An antibody that binds along exposed β-strands and their adjoining loops faces a mixed chemical problem: it must satisfy backbone hydrogen bonds, cover nonpolar side chains and accommodate charges, all within a small area. Here that surface belongs to a fibronectin type-III domain of the human collagen alpha-1(VII) chain. All structures and binding effects are computational predictions, not experimental measurements.

Target sequence: ALGTLHVVQRGEHSLRLRWEPVPRAQGFLLHWQPEGGQEQSRVLGPELSSYHLDGLEPATQYRVRLSVLGPAGEGPSAEVTARTESPRV

Starting antibody Fv: VH: EVQLVQSGAEVKKPGSSVKVSCKASGGTFSDYYISWVRQAPGQGLEWMGVISPGDGDTNYAQKFQGRVTITADESTSTAYMELSSLRSEDTAVYYCARSLTWYGPLDYWGQGTLVTVSS VL: NFMLTQPHSVSESPGKTVTISCTRSSGSIQEVAVQWYQQRPGSAPTTVIYEDSKRPSGVPDRFSGSIDSSSNSASLTISGLKTEDEADYYCQSYDVKATEAVFGGGTKLTVL

Here is the predicted structure of the unmutated complex.
Amino acid sequence: ALGTLHVVQRGEHSLRLRWEPVPRAQGFLLHWQPEGGQEQSRVLGPELSSYHLDGLEPATQYRVRLSVLGPAGEGPSAEVTARTESPRV
Amino acid sequence: EVQLVQSGAEVKKPGSSVKVSCKASGGTFSDYYISWVRQAPGQGLEWMGVISPGDGDTNYAQKFQGRVTITADESTSTAYMELSSLRSEDTAVYYCARSLTWYGPLDYWGQGTLVTVSS
Amino acid sequence: NFMLTQPHSVSESPGKTVTISCTRSSGSIQEVAVQWYQQRPGSAPTTVIYEDSKRPSGVPDRFSGSIDSSSNSASLTISGLKTEDEADYYCQSYDVKATEAVFGGGTKLTVL
Repeated sequence: ALGTLHVVQRGEHSLRLRWEPVPRAQGFLLHWQPEGGQEQSRVLGPELSSYHLDGLEPATQYRVRLSVLGPAGEGPSAEVTARTESPRV
Repeated sequence: EVQLVQSGAEVKKPGSSVKVSCKASGGTFSDYYISWVRQAPGQGLEWMGVISPGDGDTNYAQKFQGRVTITADESTSTAYMELSSLRSEDTAVYYCARSLTWYGPLDYWGQGTLVTVSS
Repeated sequence: NFMLTQPHSVSESPGKTVTISCTRSSGSIQEVAVQWYQQRPGSAPTTVIYEDSKRPSGVPDRFSGSIDSSSNSASLTISGLKTEDEADYYCQSYDVKATEAVFGGGTKLTVL
């Protein structure tokens, strides 16, 4: 089962994510969606328990969801909301 | 060092079934995902389904659901694909192929098994 | 379900560079890793690119893979083209919702 999805570091264009290892996962499906924008997704390797999500807009709130993948497709998920850092001026 | 060796060519009549074997050597068979992919003469690759030999879980392409059965025997490190209700359009080379992860590459392929369906 | 569309054929002279495209019909090409296979006549396919851009051991560095999000496509590029590169090339990814592998239709590369 998937536990809590954590944002452990925030950058101007990135969020560093962490979750507890999931034995026997066949992969993970990561979704992220900026406030008012379009959702994107990416399949992550089954061995991962952290991920550096980059290519994000600065000063932007993101809804981030991570699902465990199994033989029948997308399974249990966890979600977190976080804002990227503002540009330094 | 991983090898996948398939059973020999088959000639079948319409309406019959065929069962192709795929024996793996090297590595740990229970950790593999074994896919079956076919290729009609002059045509492209078509994925049929996959088995996880360690837990026996399978998934089949919707096109073949109800006609294909994929099985595995861990004691002999052999996967099997059975296709029933054969038609002439099922004439193809049938490959088995391995991946180590569900969404990973098919990194080792068997030599292929020609199945000819003719009256 | 999505499709992966490749040109039916491409040709180019030895020493030149060719690019084979692989366009995903729905959903993002970035969602799932893209693999590329080479198939010479009479042989089983072999992997030349995995995880979008990685090469297996033994595959020359003149083979490269890339992703273009704006066109929703993957590309296989072969530089320094050799006659031995003449083969069929297939891209492949996975449909997460359908739980299926998806192959492109294949591209016949002719080296003139």

Numbering is sequential along each chain. Antibody residues are labelled heavy or light, and all others belong to the target. Each round modifies the baseline, the best design so far.

## Round 1

Light Q30G with light E31V is disfavored by the calculation. In the baseline, the light Gln30 backbone hydrogen-bonds to target Arg42, while light Glu31 bonds to Ser41 and pairs backbones with Val43. The variant cannot be placed reliably, and neither substitution can be blamed alone.

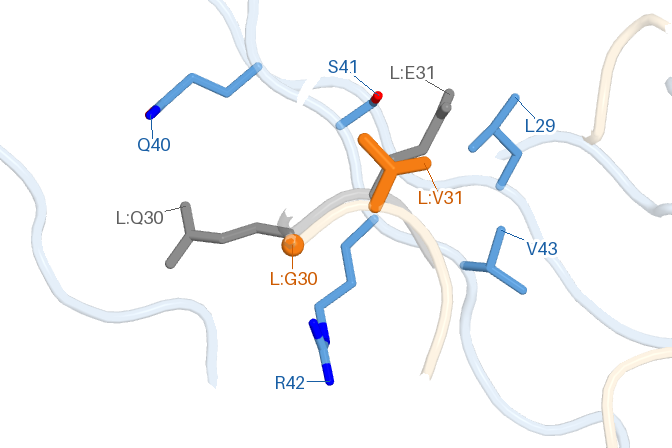
Light Q30G and E31V beside target Ser41, Arg42 and Val43, with old side chains gray, new ones orange and target residues blue. Dashes in these pictures mark polar contacts in a single prediction; the text counts only contacts that most of the models share.

## Round 2

Combining heavy D57I and light V32W gives a large predicted loss. Heavy Asp57 originally rests against target Pro71, and light Val32 against Val43. Both replacements add hydrophobic bulk, but no dependable model shows where it goes.

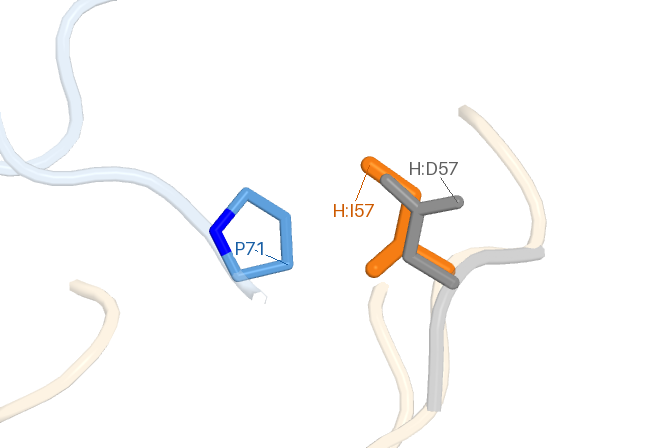
Heavy D57I near target Pro71, overlaid on the baseline pose.

## Round 3

Heavy Y103F is expected to reduce affinity. The CDR-H3 tyrosine lies against target Val43 and Leu69. Phenylalanine lacks only the hydroxyl, which suggests that this polar tip contributes, although the variant's pose is uncertain.

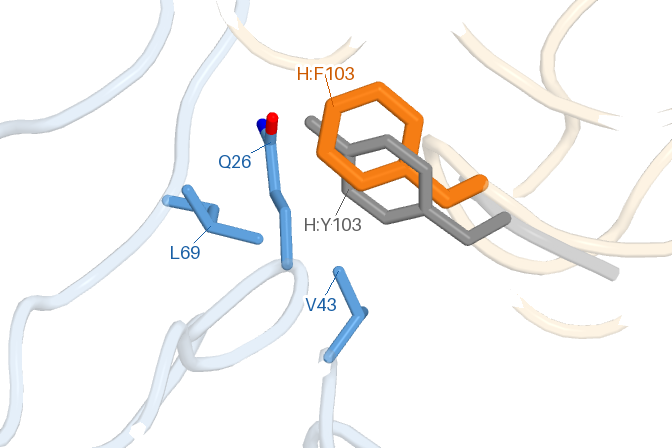
Heavy Y103F with target Gln26, Val43 and Leu69.

## Round 4

The calculation disfavors heavy N59W. Asparagine at this CDR-H2 position hydrogen-bonds to the backbone of target Pro71. A bulky indole probably cannot reproduce that geometry, though its contacts are unresolved.

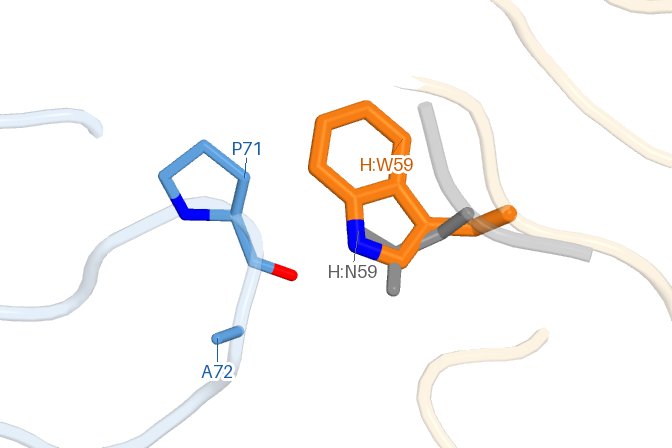
Heavy N59W beside target Pro71 and Ala72.

## Round 5

A large predicted loss follows light V96Q. The CDR-L3 valine only grazes target Leu29, Val43, Leu69 and Gly73. No reliable pose emerges, but a longer, polar side chain may be poorly accommodated among these nonpolar neighbors.

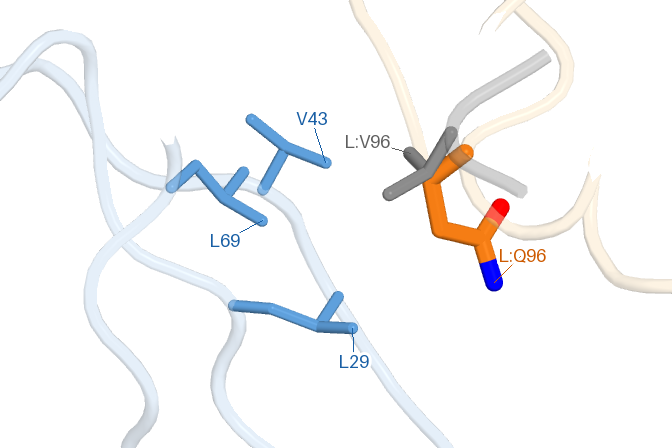
Light V96Q with target Leu29, Val43 and Leu69.

## Round 6

Light V32W, now alone, is strongly disfavored. The variant's placement is uncertain, but the space where valine meets target Val43 is plausibly too tight for tryptophan. This substitution could account for the loss in round 2, leaving the effect of heavy D57I unknown.

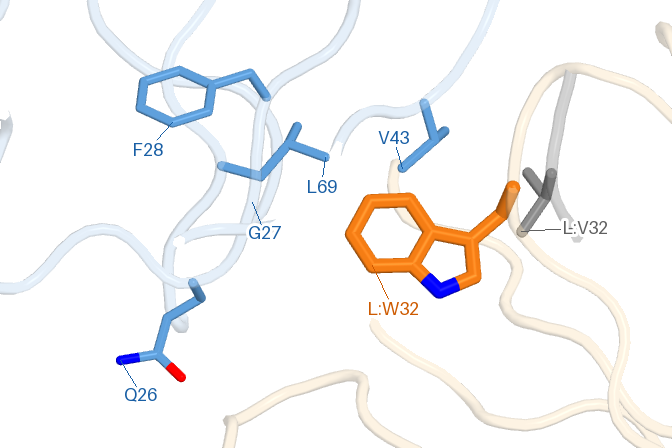
Light V32W with target Gln26, Phe28, Val43 and Leu69.

## Round 7

Light E31L is expected to enhance affinity and enters the baseline. This CDR-L1 position gives up its hydrogen bond to target Ser41 but keeps its backbone pairing with Val43, and leucine now lies across Ser41, Arg42 and Val43. Covering the strand with hydrocarbon may cost less than partly burying a carboxylate.

The pose also shifts. Heavy Tyr33 leaves target Gln26, and heavy Asp57 and Asn59 leave Pro71. In exchange, heavy Thr101 meets Glu47, while heavy Trp102 contacts Pro46 and makes a backbone hydrogen bond to Glu47.

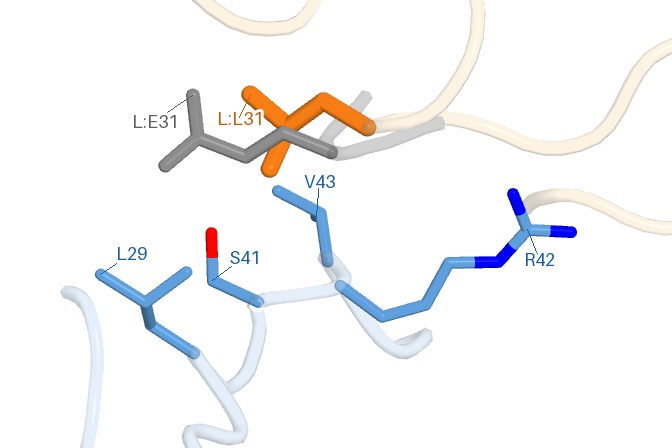
Light E31L with target Leu29, Ser41, Arg42 and Val43.

## Round 8

Light D52S brings a predicted loss. The CDR-L2 aspartate forms a salt bridge with target Arg42, which neutral serine scarcely reaches, and heavy Thr101 also loses Glu47. A new salt bridge from light Lys54 to target Asp54 and a hydrogen bond from heavy Tyr103 to the Gln26 backbone apparently fail to compensate.

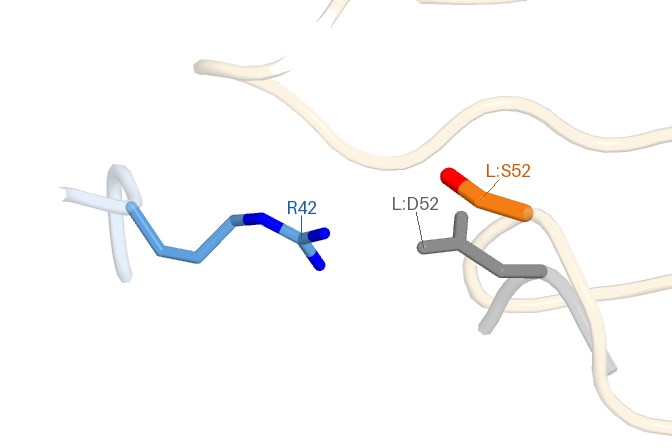
Light D52S beside target Arg42.

## Round 9

Together, heavy Y103F and light L31V are expected to reduce affinity sharply. In the shifted baseline, heavy Tyr103 covers target Val43, Leu44 and Gly45, while light Leu31 spans Ser41 to Val43. The shorter valine may cover less of the strand, but the pose is unresolved and the two effects cannot be separated.

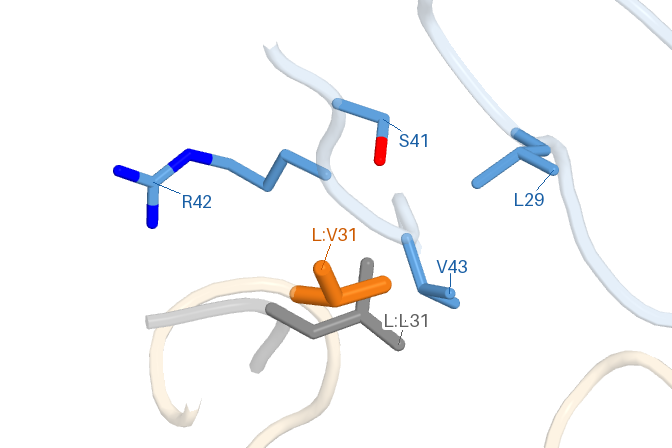
Light L31V with target Ser41, Arg42 and Val43.

## Round 10

The calculation strongly disfavors light A33W with light V96I. Light Ala33 just brushes target Arg42, and light Val96 now sits against Val43. Both side chains grow, so crowding is a possible cause, though there is no trustworthy model to confirm it.

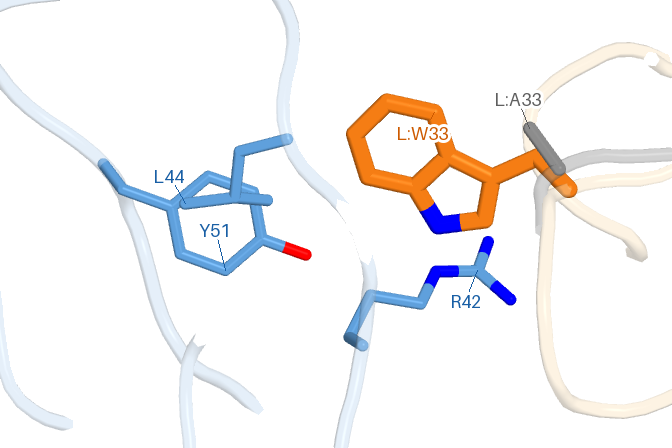
Light A33W overlaid on the baseline pose, near target Arg42, Leu44 and Tyr51.

## Round 11

For light D52Y, the prediction is a loss. The salt bridge to target Arg42 gives way to a glancing contact, light Gln30 loses its backbone bond to that arginine, and heavy Thr101 parts from Glu47. Since small and large neutral residues both fall short, the negative charge probably matters.

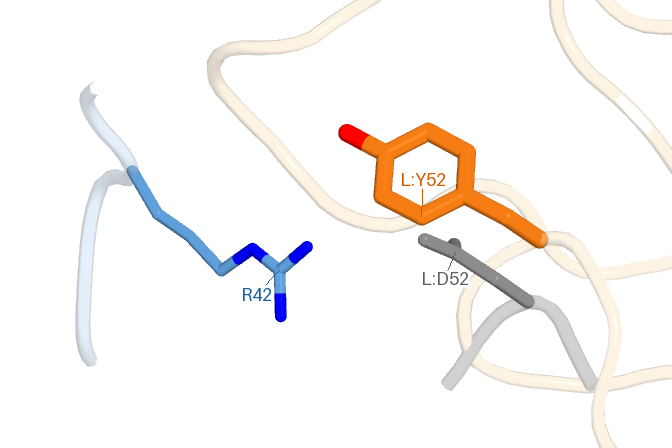
Light D52Y beside target Arg42.

## Round 12

Heavy Y103N plus light V96F produces a large predicted loss. Both original residues contact target Val43. Removing one ring and adding another may spoil the fit around it, but the variant cannot be positioned with confidence, and either change could be responsible.

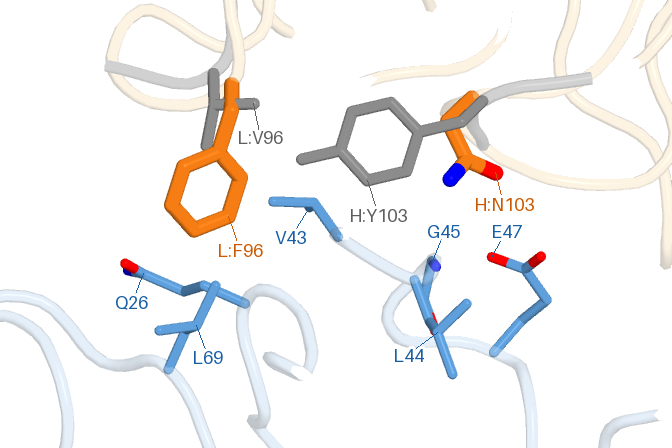
Heavy Y103N and light V96F overlaid on the baseline pose, with target Val43, Leu44, Gly45 and Leu69.

## Round 13

Heavy Y103R is expected to reduce affinity greatly. Its new contacts are undetermined, but a flexible, charged side chain seems a poor replacement for a flat ring over target Val43, Leu44 and Gly45.

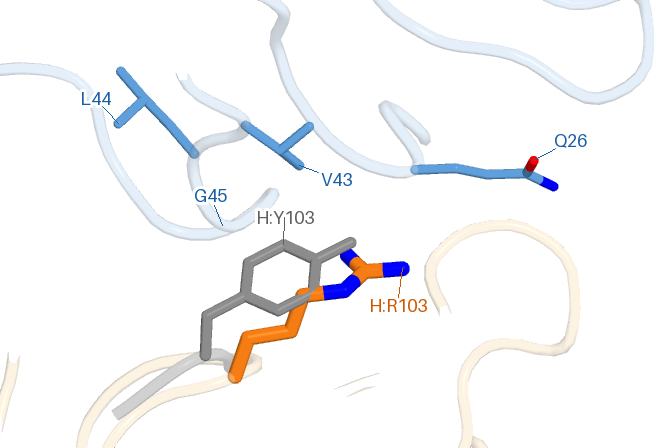
Heavy Y103R overlaid on the baseline pose, with target Gln26 and Val43 to Gly45.

## Round 14

Heavy W102R is favored by the calculation and is carried forward. Arginine preserves both the contact with target Pro46 and the backbone hydrogen bond to Glu47, so neither requires an indole. Next door, heavy Tyr103 gains a hydrogen bond to the Gln26 backbone. A positive charge near Glu47 may also help, although no salt bridge is modelled.

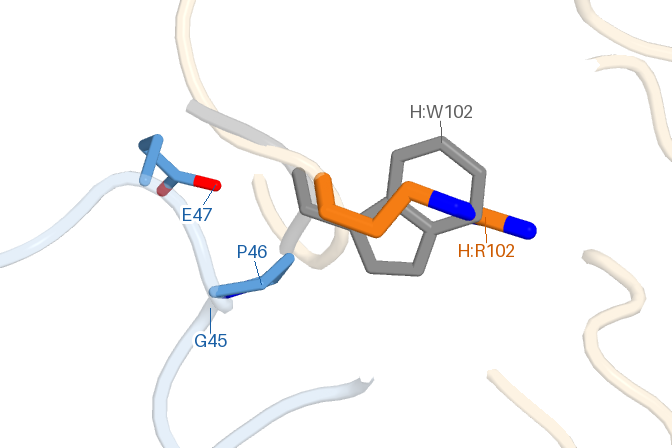
Heavy W102R with target Gly45, Pro46 and Glu47.

## Round 15

With heavy Y103L, the predicted loss is large. Leucine still touches target Val43 and Gly45, but loses Leu44 and the hydrogen bond to Gln26. Taken with the earlier replacements, this suggests that hydrophobicity is insufficient and that both ring and hydroxyl contribute.

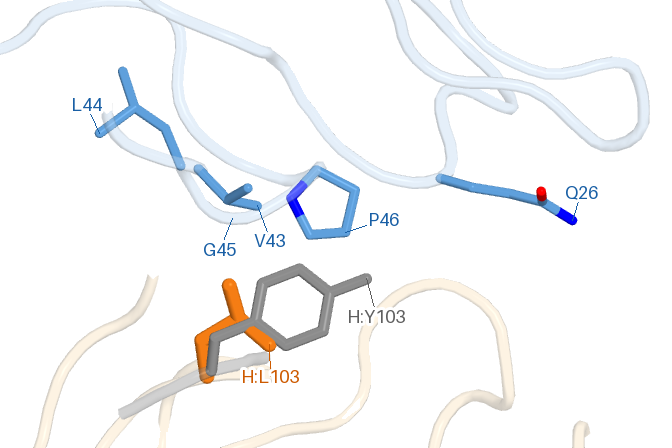
Heavy Y103L with target Gln26, Val43, Leu44 and Gly45.

## Round 16

Heavy R102W paired with light Q30G is disfavored. Both positions keep their contacts, including the backbone bond to target Arg42, which glycine can still supply. Heavy Tyr103, however, loses its bond to Gln26. Reversing round 14 may be explanation enough, so the glycine's own effect remains unclear.

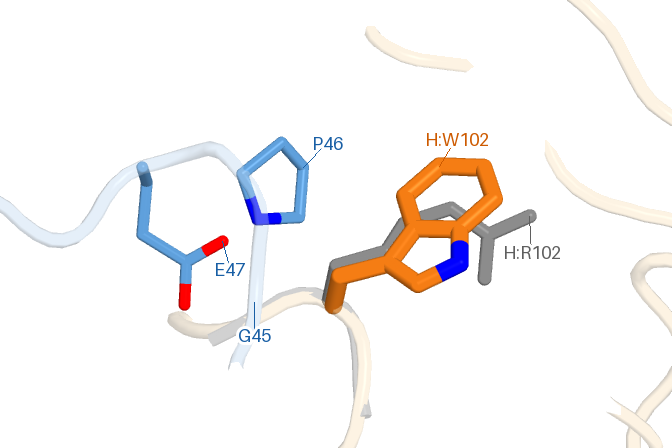
Heavy R102W with target Gly45, Pro46 and Glu47.

## Round 17

Light Q30Y and light L31Y are jointly expected to reduce affinity substantially. The baseline residues hold target Arg42 and Val43 through backbone hydrogen bonds. Two adjacent rings might obstruct that close approach, although the variant yields no dependable structure.

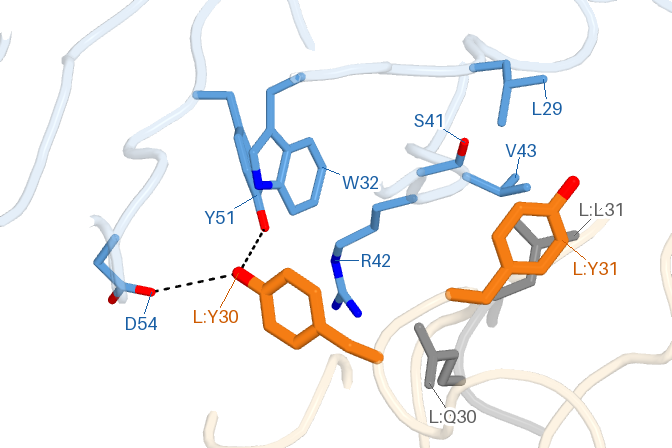
Light Q30Y and L31Y with target Trp32, Ser41, Arg42, Val43 and Tyr51.

## Round 18

Light K54H with light A98G gives a predicted gain, and both are retained. Light Lys54 has no persistent target contact, whereas histidine hydrogen-bonds to target Asp54. Light position 98 makes no lasting contact before or after.

Elsewhere, heavy Tyr33 meets Glu47, heavy Arg102 takes over the Gln26 backbone bond from heavy Tyr103, and light Val96 withdraws from Val43. The histidine bond is a plausible contributor, but neither substitution is tested alone.

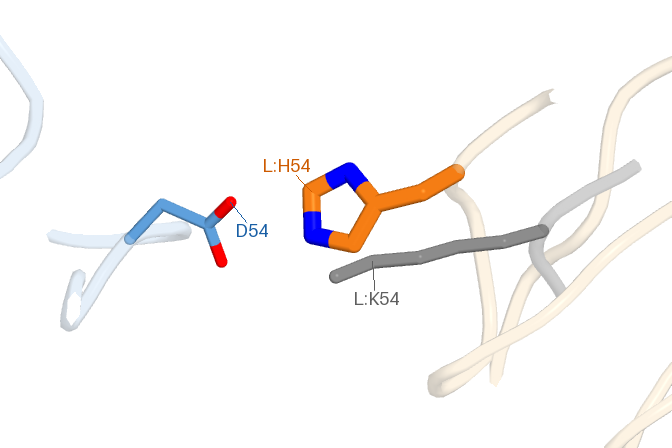
Light K54H beside target Asp54.

## The resulting design

The best design overall carries heavy W102R and light E31L, K54H and A98G. The calculation strongly favors it over the start, with moderate confidence in the interface.

Final sequence: VH: EVQLVQSGAEVKKPGSSVKVSCKASGGTFSDYYISWVRQAPGQGLEWMGVISPGDGDTNYAQKFQGRVTITADESTSTAYMELSSLRSEDTAVYYCARSLTRYGPLDYWGQGTLVTVSS VL: NFMLTQPHSVSESPGKTVTISCTRSSGSIQLVAVQWYQQRPGSAPTTVIYEDSHRPSGVPDRFSGSIDSSSNSASLTISGLKTEDEADYYCQSYDVKGTEAVFGGGTKLTVL

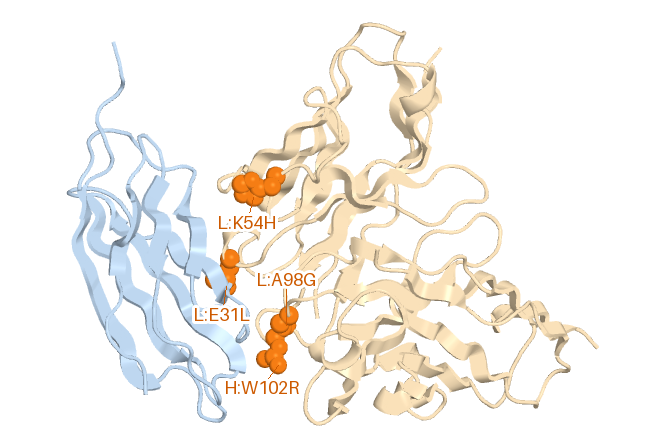
The final complex, with the target pale blue, the antibody pale orange and side chains that differ from the start as orange spheres.

The predictions favor a binder that follows the target from Gln40 to Glu47. Light Gln30 and Leu31 supply backbone hydrogen bonds to Arg42 and Val43, and the glutamine also bonds to Gln40. Around Val43, the preferred side chains are leucine at light 31, compact valine at light 32 and tyrosine at heavy 103, which extends over Leu44 and Gly45.

Polar partners surround this center. The calculation favors aspartate at light 52 opposite Arg42, and arginine over tryptophan at heavy 102, where it engages Gln26, Pro46 and Glu47. Heavy Tyr33 hydrogen-bonds to Glu47, heavy Thr101 rests against it, and light His54 bonds to target Asp54.

The predictions argue against replacing heavy Tyr103, neutralizing light Asp52, or placing tryptophan at light 32 or glutamine at light 96. Aromatic residues at light 30, 31, 33 and 96 also look unpromising, although that evidence comes only from paired substitutions.